A nanobody against the thiol reductase thioredoxin of Ligilactobacillus salivarius

The residue that stands out at this site is a tryptophan, a broad aromatic side chain on a loop of the target, thiol reductase thioredoxin from Ligilactobacillus salivarius. Thioredoxins are small proteins that reduce disulfide bonds using a pair of cysteines. The binder was a nanobody of 121 residues, altered one variant at a time. Nothing here was tested at the bench: the structures and the effects on binding all come from model predictions.

Target sequence: MYNYFRNYQYKKRIKKCEKLKEISIHQFKDLLNNEKKEFVLLGRPNCIYCRKYLPKIISSLEKNNISAYYLNVEEIPVEEGKEMFDKIKIEWLPSLIWIRSKNKVEILNTYSSSSAISLWLKGTLQLK

Starting nanobody: QVQLVESGGGLVQAGGSLRLSCAASGFTFNIHQMAWYRQAPGKEREWVAAINVATDSTRYADSVKGRFTISRDNAKNTVYLQMNSLKPEDTAVYYCNVVAFRGGLLYVNYWGQGTQVTVSA

This is the structural model for those sequences.
């Protein structure tokens, strides 16, 4: 079931956030293959949890002056997505991740408080 | 209650055509992909074709490209497989598959019970 209004609000928040840049699956694969130490938010507009947690995630990125990419999982062919997400152990949305290497990411607990998200972002960034 | 109901299977001579249908009902969450798989006796189930619900883009196994066409009816949550130029090698039980997002879970699979397609020489 789709909620057009809530999907529109979600997409609008993504586009308006200067700390988020939407990327394609091809661009995401390039980040992984080149081991780019970047944050990526995995989500989808029709996910109630993605809609619920997006404002908190955006606020944390903005307050800490940290940028991330955004990948819309709804637009990815299942075969391609399943192969990739199985390798990096992603089973739940939303997922905020840090790319560590080709096949390894660090995953934030999406139920974390705003302060826990901020600590994770800052602490993870120091590991570069 | 989630249901996938396949129809359209049967016996056909080589070179003939069949159209399979799969009606999906009882989904209260987002369908991501609808697909067809098949399983011949003594072989593993293999993917045949898929259609992404958000983009309507289609993909095909090499063995069926140019002969099979997957399509769907958005209003009815129904997926079709038009099978042309059928070969005895296409003989199999054909399964409807739905991949959905359920809450925050990725790639939850649902399967139909299958419909037999038999292609005689």
């Amino acid at each position: 079931m789709y909620n057009y209004f809530r999907n529109y609000q979600y997409k609008k928040r993504i586009k308006k956030c200067e700390k988020l840049k939407e990327i394609s699956i091809h661009q995401f694969k390039d980040l992984l293959n080149n081991e780019k130490k970047e944050f990526v938010l995995l989500g989808r507009p029709n996910c109630i949890y993605c809609r619920k947690y997006l404002p908190k995630i955006i606020s944390s990125l903005e307050k800490n002056n940290i940028s991330a990419y955004y990948l819309n999982v709804e637009e990815i062919p299942v075969e391609e997505g399943k192969e990739m997400f199985d390798k990096i152990k992603i089973e739940w949305l939303p997922s905020l991740i840090w790319i560590r290497s080709k096949n390894k990411v660090e995953i934030l607990n999406t139920y974390s408080s705003s302060s826990a998200i901020s600590l994770w972002l800052k602490g993870t960034l120091q590991l570069k | 209650q989630v249901q996938l109901v396949e129809s359209g299977g049967g016996l056909v001579q080589a070179g003939g055509s069949l159209r399979l249908s799969c009606a999906a009902s009882g989904f209260t969450f987002n369908i991501h992909q609808m697909a067809w798989y098949r399983q011949a006796p003594g072989k593993e189930r293999e993917w045949v074709a898929a259609i992404n619900v958000a983009t309507d883009s289609t993909r095909y196994a090499d063995s069926v490209k140019g002969r099979f066409t997957i399509s769907r009816d958005n209003a009815k949550n129904t997926v079709y497989l038009q099978m042309n130029s059928l070969k005895p090698e296409d003989t199999a039980v054909y399964y409807c598959n739905v991949v959905a997002f359920r809450g925050g879970l990725l790639y939850v699979n649902y399967w139909g019970q299958g419909t037999q397609v038999t292609v005689s020489a």

Both chains are numbered sequentially, so the nanobody positions do not follow an antibody numbering scheme. The tryptophan is target W92. Around it lie the loop residues R44, N46, V73 to P77 and I90 to L93, and a helical patch with V78, E79, G81, K82 and F85. In the starting model, CDR3 of the nanobody did most of the work. L105 sat against W92, L106 against I90, E91 and L93, Y107 against V78, G81, K82 and F85, and F101 against R44, V73 and E74. CDR1 and CDR2 added polar contacts, chiefly around E74 and I76.

The first variant was L105D, in CDR3. It was predicted to be a loss for binding. L105 had rested on target W92, and the model gave no settled placement for the aspartate. A charged side chain is probably a poor partner for that nonpolar surface. The starting design remained the template.

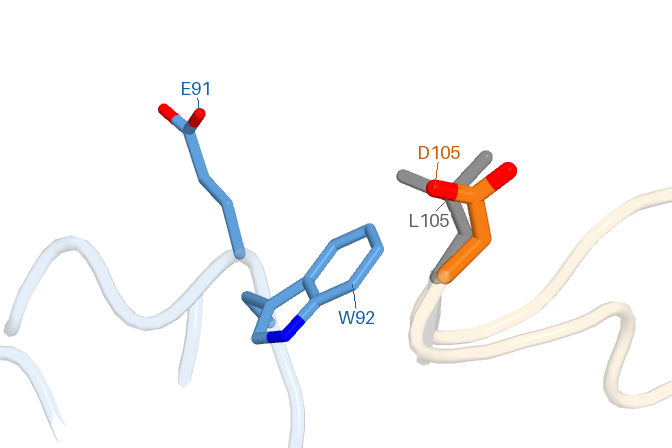
L105D in close-up with target residues E91 and W92; the old side chain is gray, the new one orange and the target's residues blue. In every panel, a dashed line is a polar contact in that particular model; the text goes by what most predictions agree on, which may be fewer bonds.

Next came F101L/Y107N, both in CDR3. Against the target, the pair was predicted to make for a much worse binder. F101 had covered R44, V73 and E74, while Y107 had lain on V78, G81, K82 and F85. Neither replacement was placed with confidence. Both swaps removed an aromatic ring, which may be the common cause, but the two effects cannot be separated. The template was unchanged.

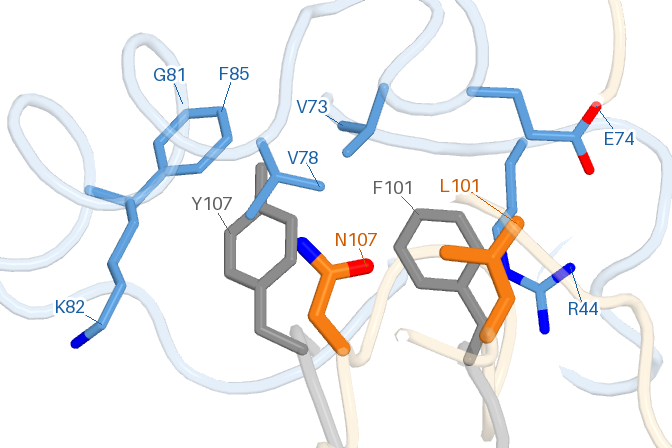
F101L/Y107N laid onto the earlier design's pose, with target residues R44, V73, E74, V78, G81, K82 and F85.

F101P/G104P put two prolines into CDR3: probably a worse binder, by the model's reckoning. F101 had the contacts just described, and G104 shared a hydrogen bond, backbone to backbone, with target L93. Proline stiffens a chain and cannot donate a backbone hydrogen bond, so the loop was probably disturbed, though neither swap can be blamed alone. The template stayed as it was.

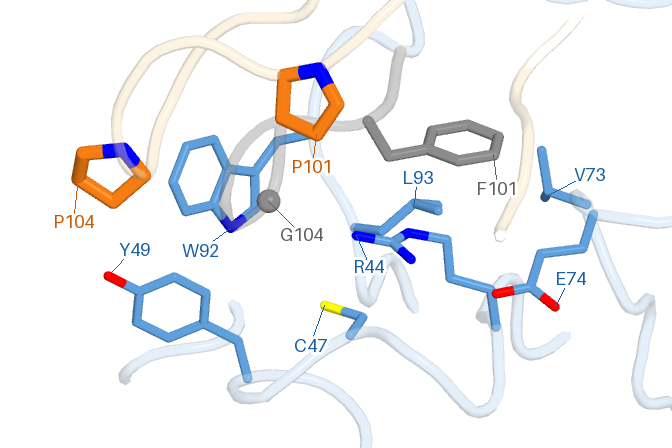
F101P/G104P laid onto the earlier design's pose, with target residues R44, C47, Y49, V73, E74, W92 and L93.

Q33F changed a CDR1 residue. The computed effect on binding was strongly negative. Q33 had rested against target V78, and no reliable position emerged for the phenylalanine. The ring is bulkier than glutamine and lacks its polar group, so it probably suited the spot less well. The template was kept.

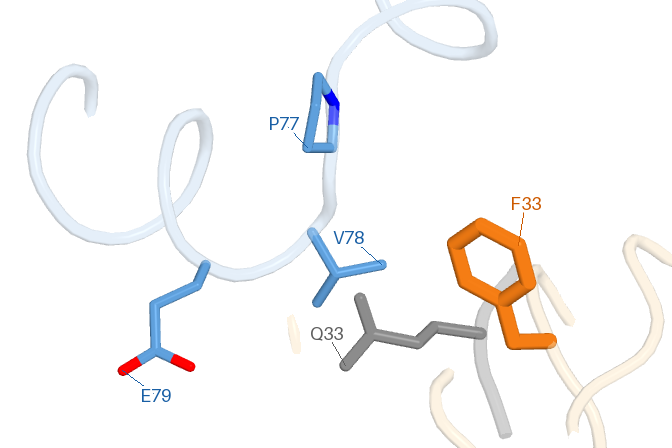
Q33F in close-up with target residues P77, V78 and E79.

G103P, in CDR3, was predicted to be a loss for binding. The backbone of G103 had made a hydrogen bond to target R44, and the model could not place the proline confidently. Glycine is the most flexible residue and proline the most rigid, which may have cost the loop its shape. The template did not change.

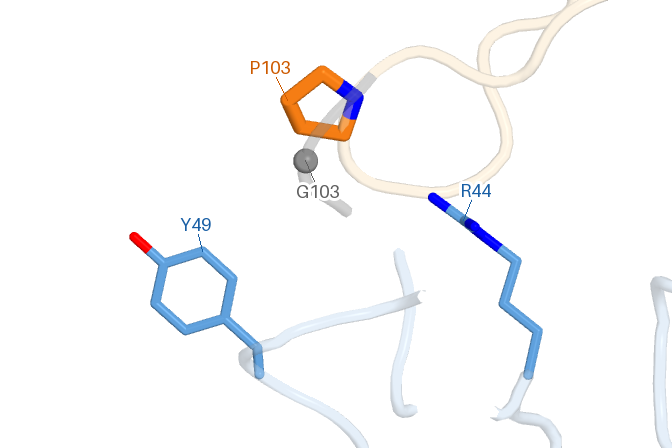
G103P in close-up with target residues R44 and Y49.

V53T was a swap in CDR2. Against the target, it was expected to make for an essentially unchanged binder. V53 had only grazed target Y2, and T53 held no lasting contact with the target. With so little interface at stake, a change between two side chains of similar size probably had little to act on. It was not carried forward.

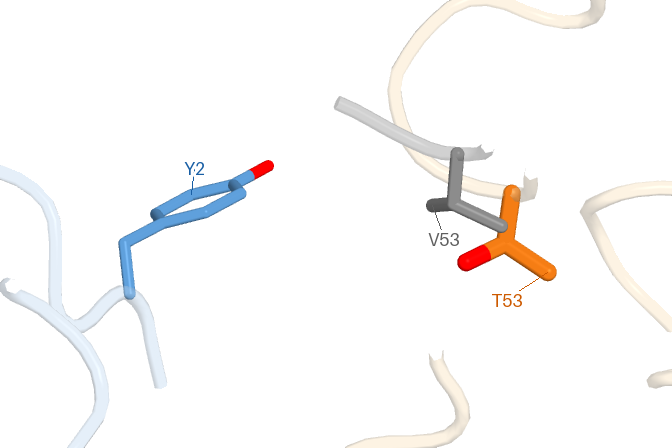
V53T in close-up with target residue Y2.

L105I/Y107W altered two CDR3 residues together: probably a far better binder, according to the model. I105 stayed on target W92, as L105 had. W107 kept Y107's contacts with V78, G81, K82 and F85 and added V73 and I76, plausibly because tryptophan is the larger aromatic. Elsewhere, N30 moved from Y2 and N46 to R44, W47 met E79, R59 met P77, and H32 let go of V78. The pair cannot be split on this evidence. Both swaps entered the template.

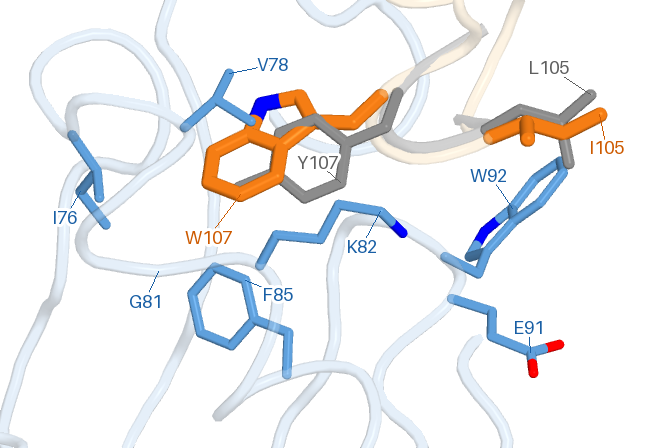
L105I/Y107W in close-up with target residues I76, V78, G81, K82, F85, E91 and W92.

R102P/N109V was built on that template, again in CDR3. The computed effect on binding was positive. Position 102 had no steady contact with the target before or after. N109 had none either, but V109 settled against K82, probably through the nonpolar part of the lysine chain. F101 lost its contact with V73. The contact at 109 is suggestive, yet the gain belongs to the pair. Both swaps were carried forward.

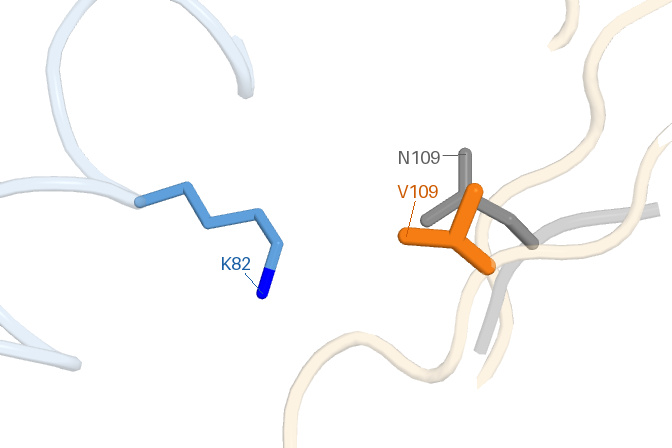
N109V, from the variant R102P/N109V, in close-up with target residue K82.

N52R/G104A combined a CDR2 swap with one in CDR3. It was predicted to be a heavy loss for binding. The N52 side chain had hydrogen-bonded to the backbone of target E74, and G104 still had its backbone pairing with L93. Neither new residue found a dependable position. Both are larger than what they replaced, so crowding is possible, but the shares of blame are unknown. The template was retained.

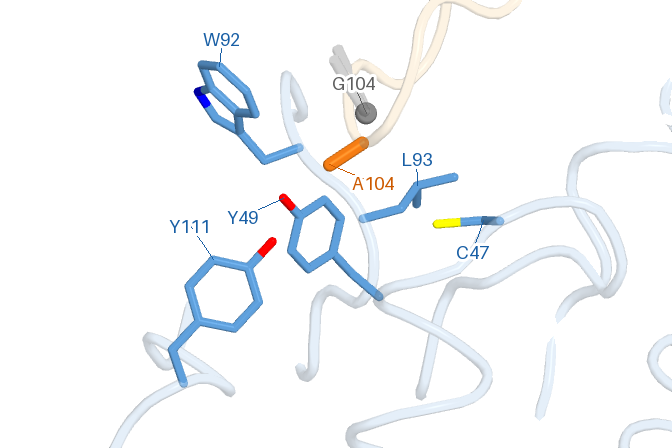
G104A, from the variant N52R/G104A, in close-up with target residues C47, Y49, W92, L93 and Y111.

H32S/L106I touched CDR1 and CDR3. Against the target, it was modelled as a much worse binder. The H32 side chain had hydrogen-bonded to the backbone of E74 and I76, while L106 had covered F85, I90, E91 and L93 and paired its backbone with that of E91. The model was unsure where either replacement went. Serine is much smaller than histidine and may not have reached as far; the part played by L106I is unclear. The template stood.

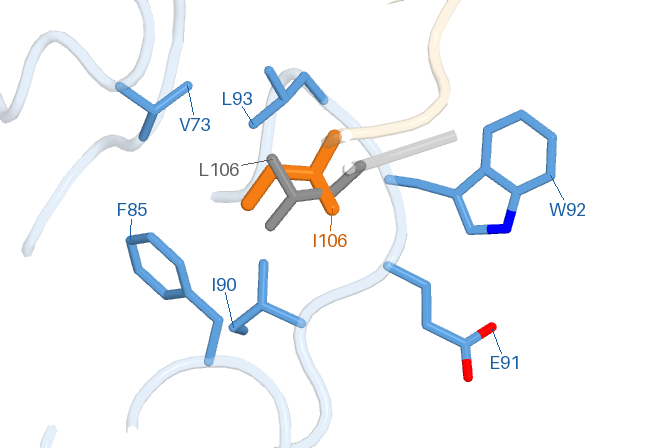
L106I, from the variant H32S/L106I, in close-up with target residues V73, F85, I90, E91, W92 and L93.

N30D was a single swap in CDR1: probably a better binder, the model suggested. N30 had touched target R44 and hydrogen-bonded to it. D30 stayed against R44 and formed a salt bridge, and the added negative charge opposite a positive one is the likely reason for the gain. D30 joined the template.

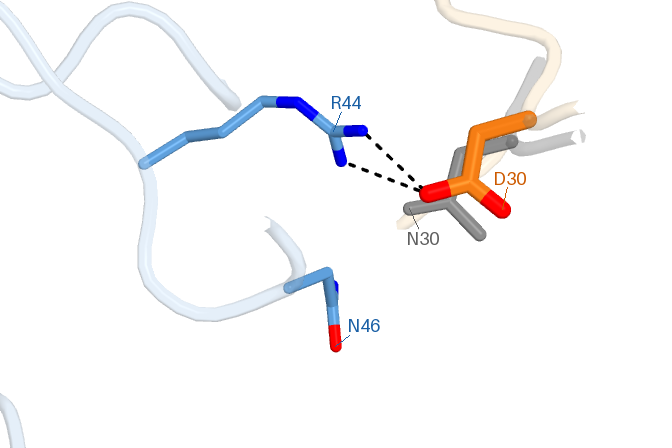
N30D in close-up with target residues R44 and N46.

H32L/T55S changed CDR1 and CDR2. The predicted effect on binding was strongly negative. H32 had its hydrogen bonds to the backbone of E74 and I76, and T55 lay against E75. No clear placement was given for either new side chain. Leucine cannot make hydrogen bonds through its side chain, which probably mattered, though T55S may have contributed. The template was unaltered.

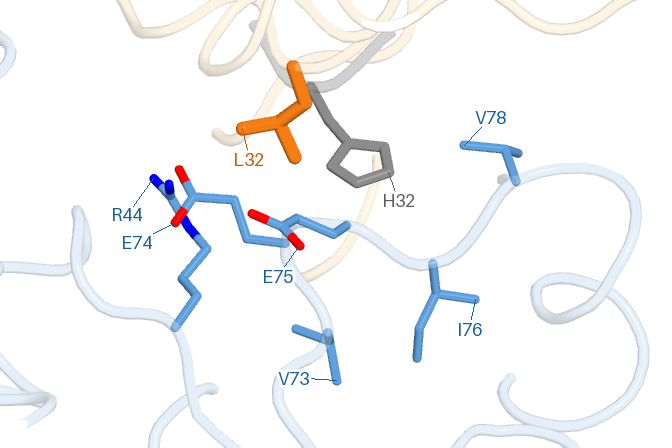
H32L, from the variant H32L/T55S, in close-up with target residues R44, V73, E74, E75, I76 and V78.

I105L/W107Y returned two CDR3 positions to their starting residues, in the newer template. It was predicted to be a severe loss for binding. L105 still met W92, but Y107 gave up V73, I76 and a backbone hydrogen bond to K82. H32 lost its bond to the I76 backbone, and Q33 lost hydrogen bonds to the V78 backbone and to E79. The smaller ring at 107 probably explains the lost contacts there, although the swaps were again made together. I105 and W107 stayed.

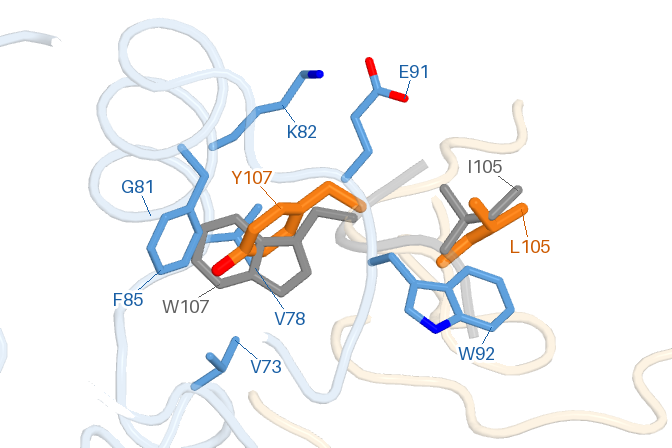
I105L/W107Y in close-up with target residues V73, V78, G81, K82, F85, E91 and W92.

F101E put an acid in CDR3. Against the target, it was expected to make for a much worse binder. F101 had lain on R44 and L93. E101 kept R44 and formed a salt bridge with it, but lost L93, while D30 lost both its contact and its salt bridge with R44. T55 also left E75. The new acid seems to have replaced an existing charge pair rather than added one. F101 remained in the template.

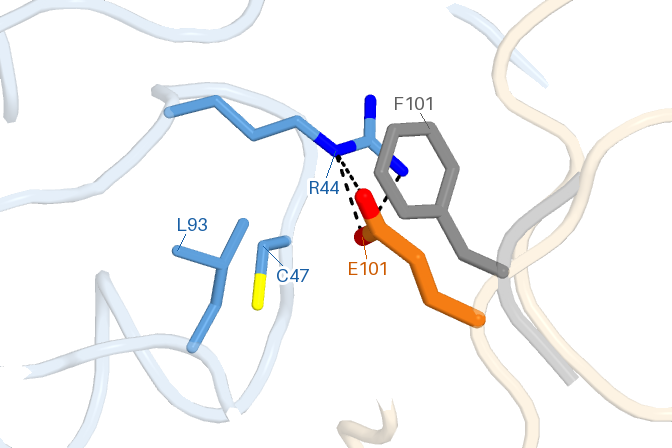
F101E in close-up with target residues R44, C47 and L93.

R59L/G103H joined a CDR2 swap to one in CDR3: probably a far worse binder, as computed. R59 had rested on P77 and formed a salt bridge with E79; L59 only brushed P77. Position 103 made slight contact with Y49 and W92 both before and after. F101 gained V73 and E74 and L106 gained V73, while W107 lost V73. Losing the positive charge opposite E79 is a likely cause, but G103H was not tested apart from it. The template was kept.

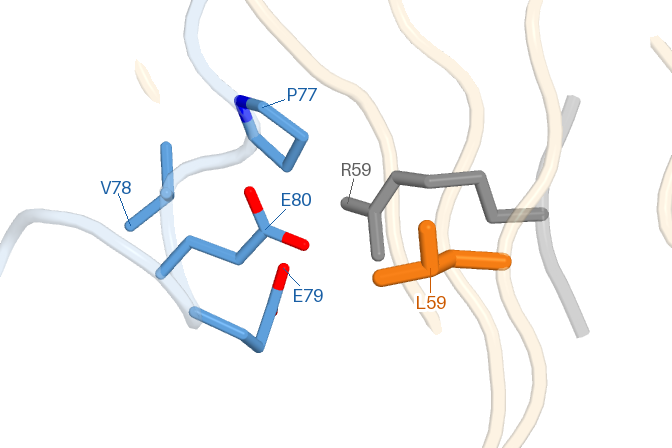
R59L, from the variant R59L/G103H, in close-up with target residues P77, V78, E79 and E80.

The best design was therefore the template that first took in N30D. It carries N30D, R102P, L105I, Y107W and N109V, and was predicted to bind far better than the starting nanobody, with a confidently modelled interface.

Final nanobody: QVQLVESGGGLVQAGGSLRLSCAASGFTFDIHQMAWYRQAPGKEREWVAAINVATDSTRYADSVKGRFTISRDNAKNTVYLQMNSLKPEDTAVYYCNVVAFPGGILWVVYWGQGTQVTVSA

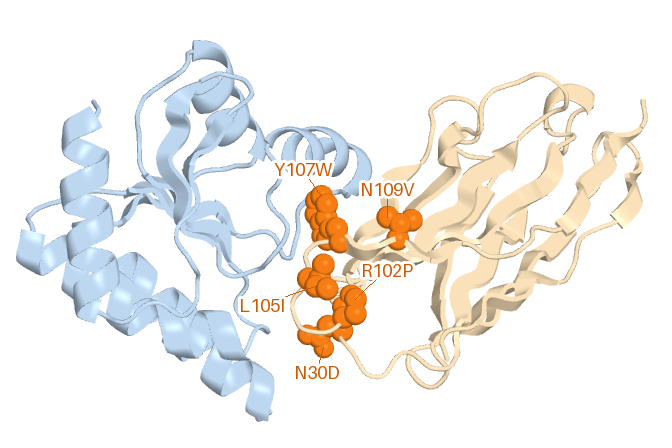
The whole final complex, with the target pale blue, the binder pale orange and the side chains that differ from the start as orange spheres.

What this target wants, as far as the predictions go, is a CDR3 rich in large nonpolar side chains, framed by well-placed polar ones. They favor tryptophan at 107, over V73, I76, V78, G81, K82 and F85, together with isoleucine at 105 against W92; those two were only tested as a pair, but aspartate at 105 did poorly alone. Phenylalanine is favored at 101, where glutamate failed alone and leucine and proline failed in company. Glycine looks best kept at 103 and 104, and proline at 103 was unfavorable by itself. At 30, an acid facing R44 is favored, and a second acid at 101 is not. Glutamine suits 33 better than phenylalanine does. Histidine at 32, asparagine at 52, leucine at 106 and arginine at 59, facing E79, also look worth keeping, with less certainty, because each was changed only alongside another residue. Valine at 109 may help by covering K82, while position 53 seems to matter little.